# Talking Through a Minibinder for a DUF1795 Domain-Containing Protein

Our target was a DUF1795 domain-containing protein from *Pragia fontium*, and the binder was a small protein of 63 residues.

Target sequence: MVDYIINEGQFTLPNNIIDRTINNFIFQDTNNNQLNFTVSRDTMQINEELNSFLDKQIKLLQNAIAQYQVLEQKDVTIGADIKAIALYSTWKDSQRNQNIYQRQAVFAVNNQQQLLVFGLTSLQPFDEATDKLWQQWLTSYQPAR

Starting binder sequence: MKVIVEDAKGTKPIVFDFDEDDPRAISGFPLNFLVSSYVMSNLNDDDPDDDDLRTIRIRFVED

Predicted structure:
């Protein structure tokens, strides 16, 4: 049995639970742009490198989404000293004629296999204000314990 | 396999066509992308708290 903590409290779950939680936050910035902050959980193979995991995931998206483009990929730091890889990507929802821009960061927590994925999504290319929110968010992360 | 992201009523779906047979291959990283894409594609400028965004259904549909 393990404790699971949410903002409203906590409860216990069996040890073998696969946590598929996605946290979804909607925010309107000072320029009336709507932003979506997402947090999700993933798992990589034992001894798998973070860049190998990410390359497979990018390929999965590229094969499924013809207009998906990676604009930038770089190493970044989460919180004080956690190594992460960040992506900046775009795709076009042709049905809605809408370009979508995302920054994502993936990093290991607790152990080498557990991953968090931070995503920030905009209908506009990231401007200076949005990149500042992104950097502030990445810097704010503190591991549990 | 198709992954369909929609509201609880099945309106305004976005369909992603993955070359995968196992739904478990669509894990947290791609789900982060799919969920955020759906939310942003279906926002309107009047109400970010719209009921259509409170519930997101993700369906995995085989060929």
């Amino acid at each position: 049995m393990v404790d699971y903590i949410i903002n409203e409290g906590q409860f216990t779950l069996p040890n073998n639970i696969i946590d598929r939680t996605i946290n979804n936050f909607i925010f309107q910035d000072t320029n009336n742009n709507q932003l979506n902050f997402t947090v999700s959980r993933d798992t990589m193979q034992i001894n798998e490198e973070l860049n190998s995991f990410l390359d497979k995931q990018i390929k999965l998206l590229q094969n499924a989404i013809a207009q998906y483009q990676v604009l930038e990929q770089k190493d970044v730091t989460i919180g004080a000293d956690i190594k992460a890889i960040a992506l900046y990507s775009t795709w076009k929802d042709s049905q809605r004629n809408q370009n979508i821009y995302q920054r994502q960061a993936v990093f290991a927590v607790n152990n080498q296999q557990q991953l968090l994925v931070f995503g920030l999504t905009s209908l506009q290319p990231f401007d200076e204000a949005t990149d500042k929110l992104w950097q502030q968010w990445l810097t704010s992360y503190q591991p549990a314990r | 396999m198709k992954v369909i992201v929609e509201d609880a009523k099945g309106t305004k779906p976005i369909v992603f066509d993955f070359d995968e047979d196992d739904p478990r291959a669509i894990s947290g990283f791609p789900l982060n992308f799919l969920v955020s894409s759906y939310v942003m594609s279906n926002l309107n400028d009047d109400d970010p708290d719209d009921d259509d965004l409170r519930t997101i259904r993700i369906r995995f549909v085989e060929d």

Every structure and every binding outcome in this talk was computed from models of the two proteins together; none of it was measured.

## Trial 1: N32S and M40A

Both mutations fell on the binder's first helix. In the parent, the N32 side chain hydrogen-bonded to the target's T38 and S40 and to the backbone of V117, and it also lay against S40 and V117. M40 reached across the target's Q34, L35, N36, T121, S122 and L123.

We tried N32S with M40A, and binding to the target held about steady, per the model. The parent stayed as it was.

S32 kept a hydrogen bond to the target's S40 and now touched I22. A40 made only light contact with N36, T121 and L123. Elsewhere, the binder's S36 gained a backbone hydrogen bond to the target's N36. So much contact lost for so little change is something the contacts did not explain.

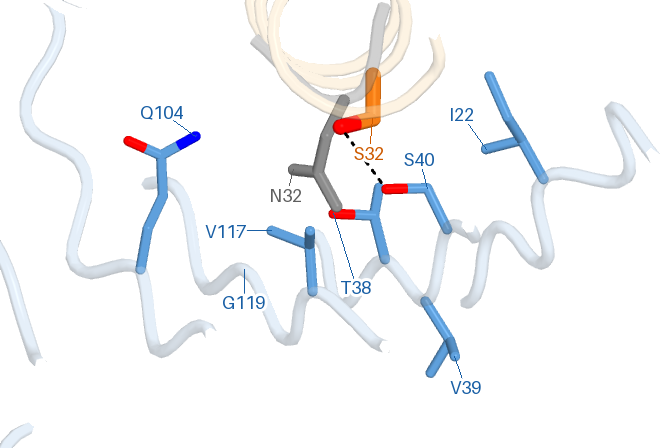
N32S up close, with the old side chain in gray, the new one in orange and the target's residues, including T38, S40 and V117, in blue. Throughout, dashed lines are the polar contacts of just the one model drawn; a bond that most other predictions lack is treated as absent in the text.

## Trial 2: P13R, I14F and F33W

P13 sat in a loop, lightly touching the target's Q95 and R96. I14, on the second strand, rested on R96. F33, on the first helix, lay against L61, I65, Y68 and W91, a largely aromatic and greasy patch of the target.

With P13R, I14F and F33W together, the affinity of the binder for the target was predicted to fall a long way. The parent was kept.

The model gave no trustworthy placement for any of the three new side chains, so we could not read their contacts. Nor could we say which mutation did the damage.

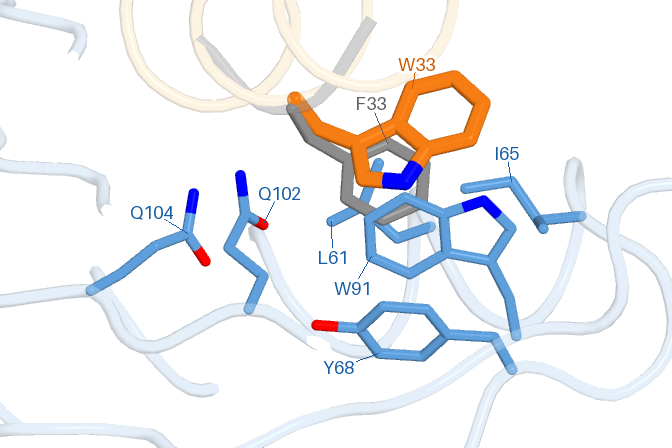
F33W in close-up, beside the target's L61, I65, Y68 and W91.

## Trial 3: F29R

This one came alone. F29, on the first helix, was deep in the contact area. Its backbone hydrogen-bonded to the target's D42, and its ring lay against F53, L54, Q57, L61, L87, Q104 and V117.

Mutation, F29R; predicted binding call, weakened relative to the parent. F29 stayed.

The new arginine could not be placed reliably. The likely reason for the loss was charge: arginine carries a positive one, and most of what F29 had been touching was nonpolar.

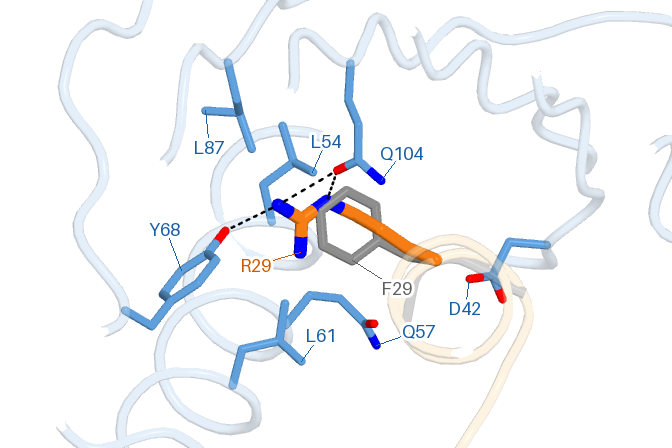
F29R in close-up, with the target's L54, Q57, L61, L87 and Q104 among the residues drawn.

## Trial 4: P30I

Next door, at the start of the same helix, P30 rested on the target's L60 and nothing more. This mutation also came alone.

Predicted affinity for the target after P30I: improved. I30 was carried forward into a new parent.

I30 touched the target's L61 as well as L60. Around it, the binder's S27 exchanged a hydrogen bond with the target's D42 for one with Q57, while I26 lost its contact with L60 and N32 its contact with V117. A fair inference was that isoleucine offered more nonpolar surface than proline to a leucine-lined spot.

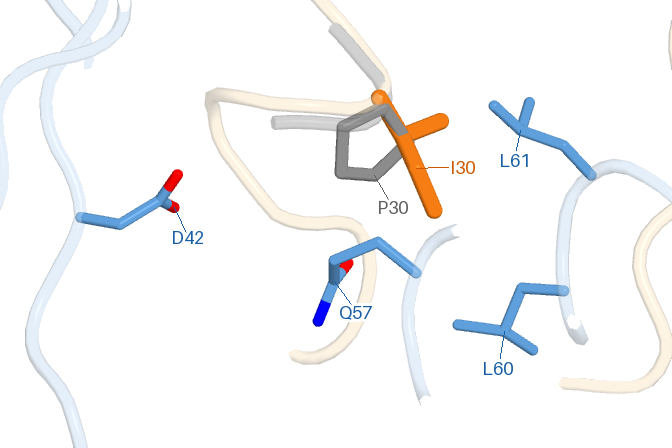
P30I in close-up, facing the target's L60 and L61, with Q57 and D42 nearby.

## Trial 5: F16L and F29W

F16, on the second strand, lay against the target's I65 and W91. F29 still held its backbone hydrogen bond to D42 and was now in contact with F53, L54, Q57, Q104, V106 and V117.

Judged against the parent, F16L with F29W was predicted to confer diminished binding to the target. Neither was kept.

L16 held on to I65 but lost W91. W29 kept the backbone bond to D42 and traded F53 and V106 for L61 and L87. The binder's I14 moved from the target's R96 to W91, N42 picked up a hydrogen bond to R96, and N32 lost its bond to the V117 backbone. One possible contributor was that leucine has no aromatic ring to set against W91, but the two mutations were never separated.

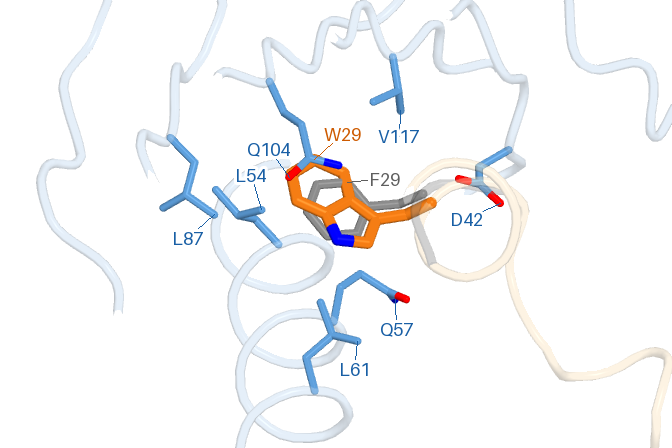
F29W in close-up, with the target's D42, L54, Q57, L61 and L87 among its neighbors.

## Trial 6: K12M and V39R

K12 was a loop residue whose backbone hydrogen-bonded to the target's R96. V39, on the first helix, sat against the target's I26 and N36.

We tried K12M with V39R, and binding to the target dropped, per the model. The parent held.

M12's backbone bonded to the target's Q95 instead of R96. R39 kept I26 but lost N36. Farther off, I30 lost its contact with L60 and F16 its contact with W91, though M40 gained I100. Valine's nonpolar side chain probably suited I26 better than a charged arginine did, but K12M may have shared in the loss.

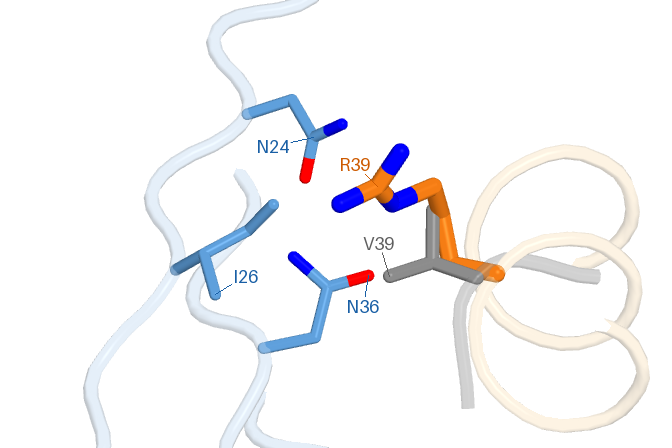
V39R in close-up, beside the target's N24, I26 and N36.

## Trial 7: M40H and N44M

Back to M40, which still spanned the target's Q34, L35, N36, T121, S122 and L123. One turn along the helix, N44 lightly touched Q98 and L123.

With M40H and N44M, the affinity of the binder for the target was predicted to fall. Both were dropped.

On paper the new contacts looked respectable. H40 lost only S122 and gained hydrogen bonds to the backbone of the target's N36 and T121, while M44 settled against L123. I14 did lose its contact with R96, but overall the contacts did not account for the weaker prediction.

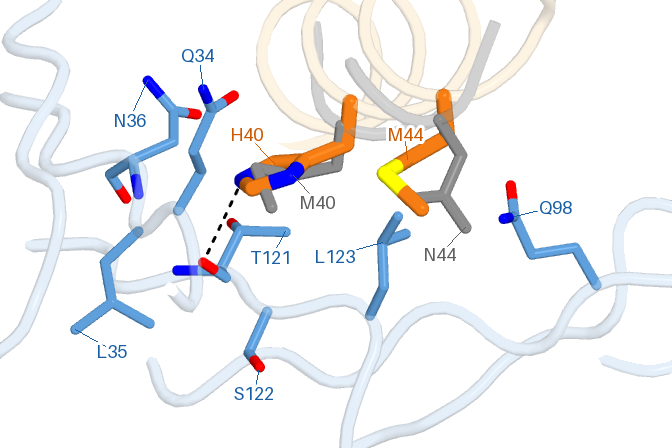
M40H and N44M in close-up, with the target's Q34, N36, T121 and L123 among the residues drawn.

## Trial 8: P23L and S41D

P23, in a loop, made a backbone hydrogen bond to the target's R20. S41, on the first helix, was lightly placed among the target's D93, R96, Q98 and I100, so it had an acid and a base for neighbors.

Mutation, P23L plus S41D; predicted binding call, greatly weakened relative to the parent. Both were set aside.

L23 lost the backbone bond and only grazed R20. D41 formed a salt bridge with the target's R96, but it also pressed against D93. Repulsion between those negative charges may have outweighed the attraction to R96. The binder's K12 and I14 also lost their contacts with R96, and P23L remained a possible culprit.

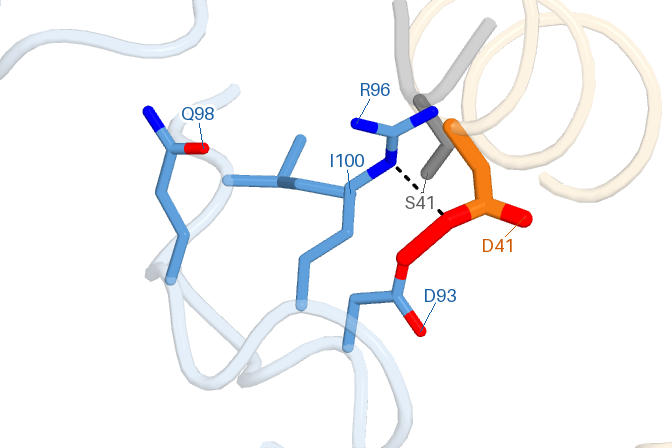
S41D in close-up, between the target's D93 and R96, with Q98 and I100 nearby.

## Trial 9: F33T and S36G

F33 was still against the target's L61, I65, Y68 and W91. S36, on the same helix, hydrogen-bonded to N36, T38, Q102 and T121 of the target.

Predicted affinity for the target after F33T and S36G: improved. T33 and G36 joined the parent.

T33 kept L61 and W91, and it added a side-chain hydrogen bond to Q104 and a backbone one to Q102. G36, with no side chain to offer, made only slight contact. Meanwhile F29 regained L61, and N32 bonded to the backbone of T38. Threonine may have suited this spot because it is small and can hydrogen-bond, though the trial could not separate it from the glycine.

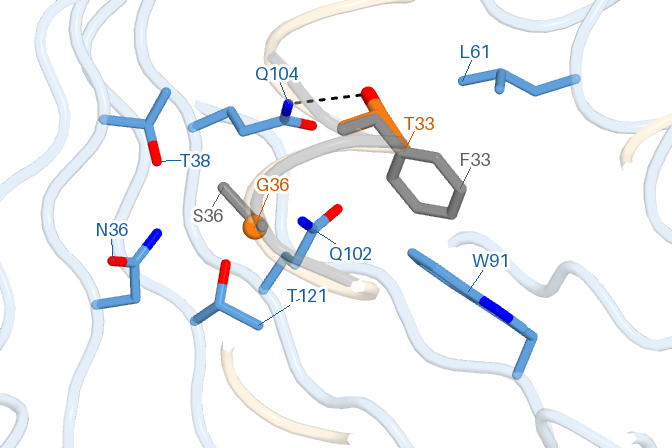
F33T and S36G in close-up, with the target's L61, W91, Q102, Q104 and T121 among the residues drawn.

## Trial 10: P23Q and G36N

By now P23 was only brushing the target's R20. G36 was lightly placed beside the target's N36, T38, Q102 and T121.

Judged against the parent, P23Q with G36N was predicted to confer no real change in binding to the target. The parent stayed.

Q23 still only brushed R20. The binder's new N36 hydrogen-bonded to the target's own N36, T38 and T121. Against that, K12 and I14 lost their contacts with R96, and F29 swapped F53 for L87. The gains and losses may simply have offset each other.

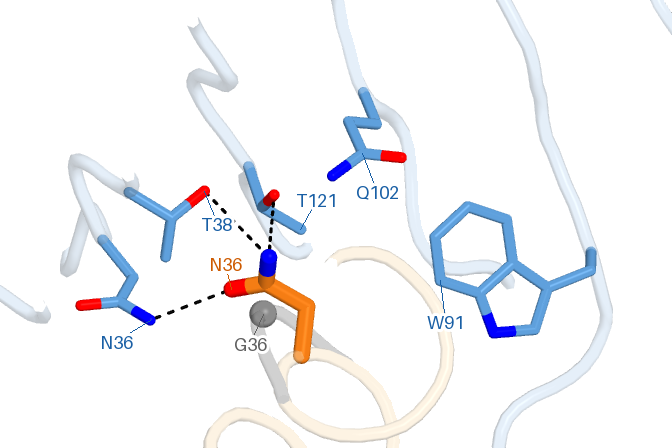
G36N in close-up, with the target's N36, T38, Q102 and T121.

## Trial 11: S37H, N44A and D50L

S37, on the first helix, touched the target's W91 and I100. N44 rested on L123. D50, on the second helix, had no steady contact with the target.

We tried S37H, N44A and D50L together, and binding to the target rose, per the model. All three were carried forward.

H37 hydrogen-bonded to W91 and D93 and lay against both, as well as I100. A44 kept L123, and L50 still touched nothing steadily. S41 gained hydrogen bonds to R96 through both side chain and backbone, while K12 and I14 let go of that arginine. Histidine, both aromatic and polar, was a plausible match for a tryptophan beside an acid, but the trial did not isolate it.

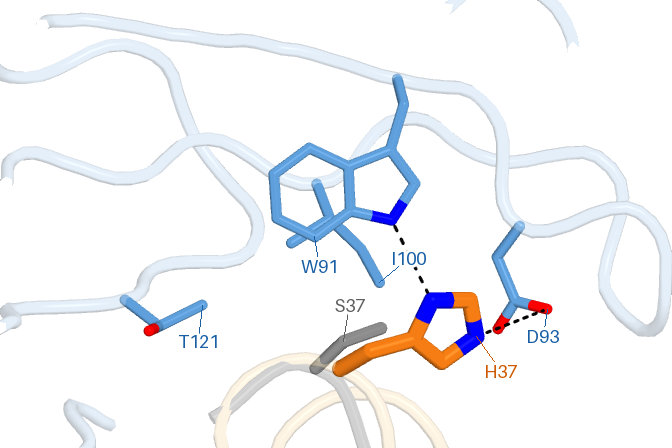
S37H in close-up, beside the target's W91, D93 and I100.

## Trial 12: T33H and M40N

T33 now touched the target's L61 and W91 and hydrogen-bonded to Q104. M40 lay along L35, N36, T121, S122 and L123.

With T33H and M40N, the affinity of the binder for the target was predicted to fall steeply. The parent was unchanged.

H33 spread over L61, I65, Y68 and W91 and bonded to Q102 rather than Q104. N40 hydrogen-bonded to the target's N36 and to the backbone of Q34 and T121, but lost L35 and S122. S41 also lost its side-chain bond to R96. Polar groups at position 40 may have cost more to bury than their hydrogen bonds returned, which would fit M40H too.

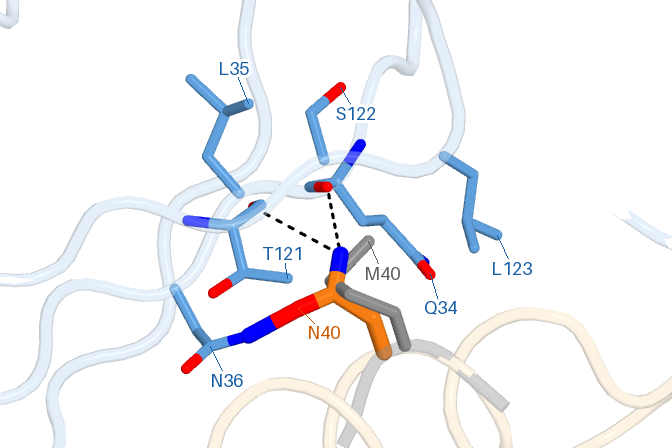
M40N in close-up, with the target's Q34, L35, N36, T121 and L123.

## Trial 13: I30L, S41L and L43V

All three were on the first helix. I30 sat on the target's L60 and L61. S41 hydrogen-bonded to D93 and R96, with a backbone bond to R96 as well. L43 lay against Q34.

Mutation, I30L with S41L and L43V; predicted binding call, weakened relative to the parent. None was kept.

L30 added Q57 to its contacts, and V43 added I26. L41 kept the backbone bond to R96 and touched D93, Q98 and I100, but its side chain could no longer hydrogen-bond to D93 or R96. Putting a nonpolar side chain beside those charges was a likely cost, though not one the trial isolated.

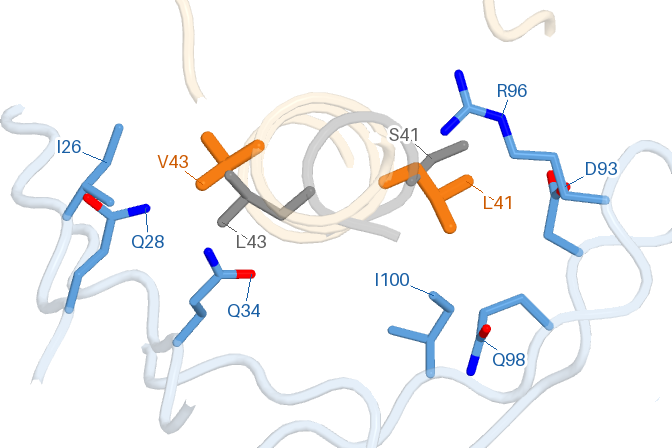
S41L and L43V in close-up, with the target's I26, Q34, D93, R96 and I100 among the residues drawn.

## Trial 14: F60Y

F60, on the third strand, had no steady contact with the target. It was changed alone.

Predicted affinity for the target after F60Y: about unchanged. F60 remained.

Y60 barely reached the target's R20, and A44 lost its contact with L123. The position was largely outside the interface, which probably explains the small effect.

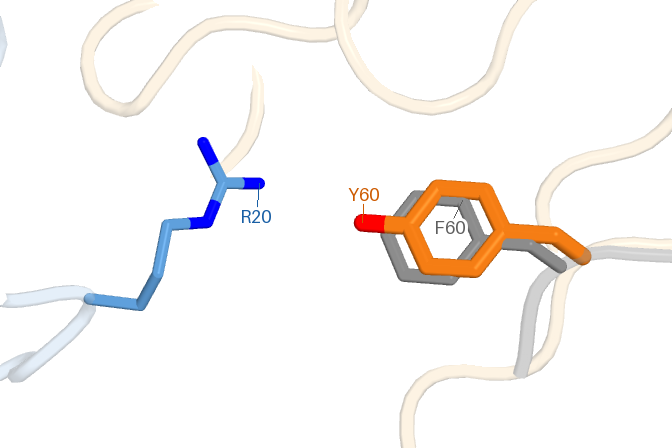
F60Y in close-up, near the target's R20.

## Trial 15: I30Y

Position 30 came up again, this time by itself. I30 was resting on the target's L60 and L61.

Judged against the parent, I30Y was predicted to confer diminished binding to the target. Isoleucine stayed.

Y30 kept both leucines and added A64, while F18 lost A64. Elsewhere, D19 gained a hydrogen bond to N63, and S27 a contact with F53. More contact did not mean a better prediction here. Tyrosine's polar hydroxyl may have been a poor fit for such a nonpolar spot.

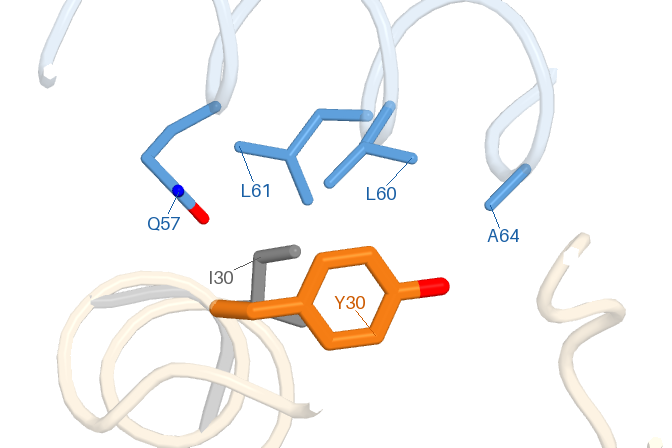
I30Y in close-up, with the target's Q57, L60, L61 and A64.

## Trial 16: L34N and L43V

L34, on the first helix, only grazed the target's I65. L43 was against Q34.

We tried L34N with L43V, and binding to the target dropped heavily, per the model. The parent held.

N34 had no steady contact with the target, while V43 touched both I26 and Q34. I30 lost L60, and S41 exchanged its side-chain hydrogen bond to R96 for simple contact. Those shifts seemed too modest to explain so large a drop.

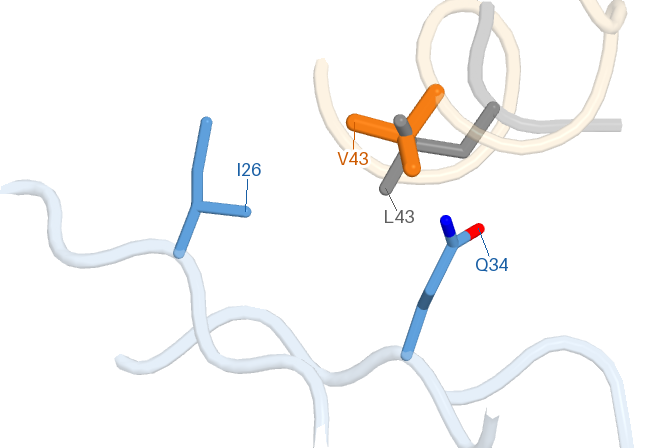
L43V in close-up, beside the target's I26 and Q34.

## Trial 17: F18I and R24E

F18, on the second strand, lay against the target's L60 and A64. R24, in a loop, came lightly up to the target's R20, one positive charge near another.

With F18I and R24E, the affinity of the binder for the target was predicted to rise. Both were carried forward.

I18 touched L60 and A64 only lightly, and E24 stayed just within reach of R20. The binder's E20 formed a salt bridge with the target's K56, and F29 gained V106. Replacing like charges with opposite ones near R20 may have helped, but F18I came along with it.

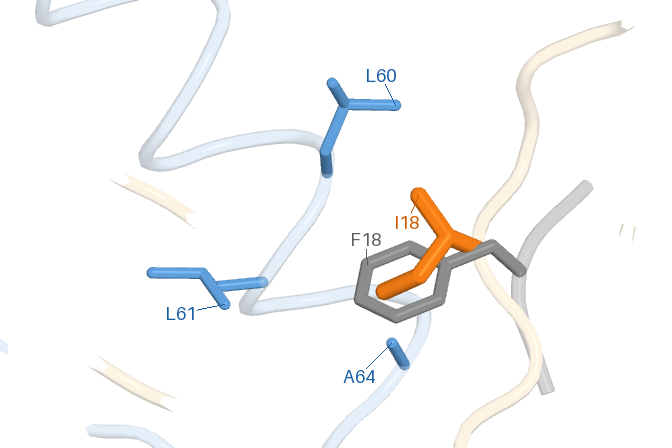
F18I in close-up, with the target's L60, L61 and A64.

## Trial 18: D19P and L43Y

D19, in a loop, lightly touched the target's L60. L43 was still packed against Q34.

Mutation, D19P plus L43Y; predicted binding call, weakened relative to the parent. Neither was kept.

P19 settled against L60. Y43 made a backbone hydrogen bond to Q34, but its side chain no longer lay against that residue. The neighboring E20 lost its salt bridge with K56, and F16 lost I65. Losing that charge pairing was one plausible cost.

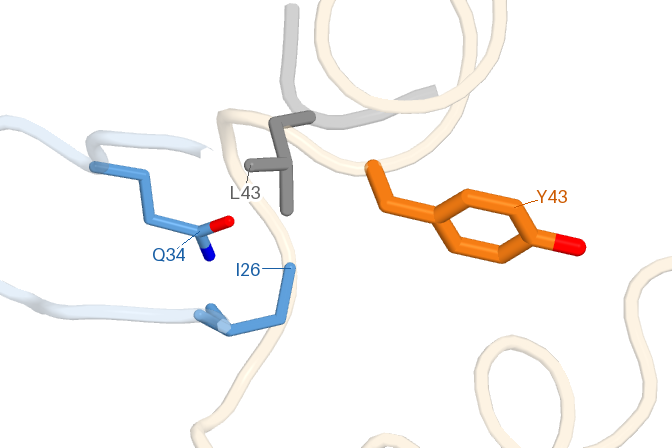
L43Y in close-up, near the target's I26 and Q34.

## The design that remained

The best design overall was the parent left by F18I and R24E. It also carried P30I, F33T, S36G, S37H, N44A and D50L, and it was predicted to bind far better than the starting design.

Final binder sequence: MKVIVEDAKGTKPIVFDIDEDDPEAISGFILNTLVGHYVMSNLADDDPDLDDLRTIRIRFVED

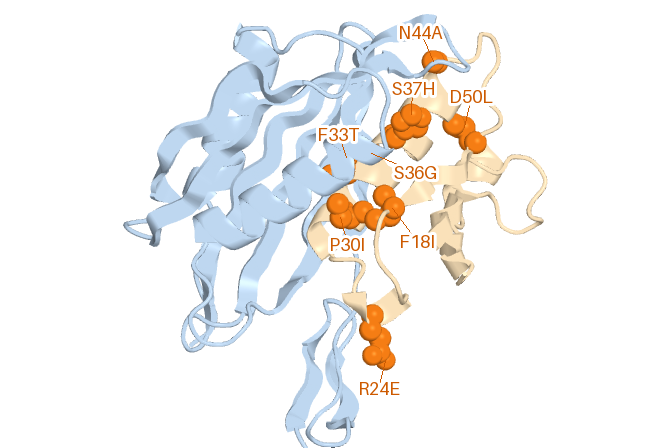
The whole final complex, with the target in pale blue, the binder in pale orange and the side chains that differ from the start as orange spheres.

## What this target wants from a binder

The predictions favored a first helix that carried most of the interface. At its start, position 29 called for phenylalanine, set among the target's F53, L54, L61 and V117. Arginine alone weakened the prediction, and tryptophan did so in company with F16L. Position 30 favored isoleucine against L61: it beat proline and tyrosine in single changes, while leucine lost only as part of a group.

In the middle, N32 served well with hydrogen bonds around T38, S40 and V117. Position 33 did best with small, polar threonine, between W91 and Q104; tryptophan and histidine both came in groups that fell far. Histidine at 37 looked well suited to W91 and D93, though it arrived with other changes.

Farther along, position 40 favored methionine over polar histidine or asparagine, although alanine, paired with N32S, cost little. Serine at 41 suited the D93 and R96 pair, and the predictions warned against adding another acid near D93. Valine at 39 and leucine at 43 were the safer choices, though their replacements were never tested alone.

At the edges, the predictions favored acids facing the target's bases: E20 with K56, and probably E24 near R20. The broadest caution was that extra contacts or hydrogen bonds did not reliably bring a better prediction. The character of the side chain had to match its surroundings.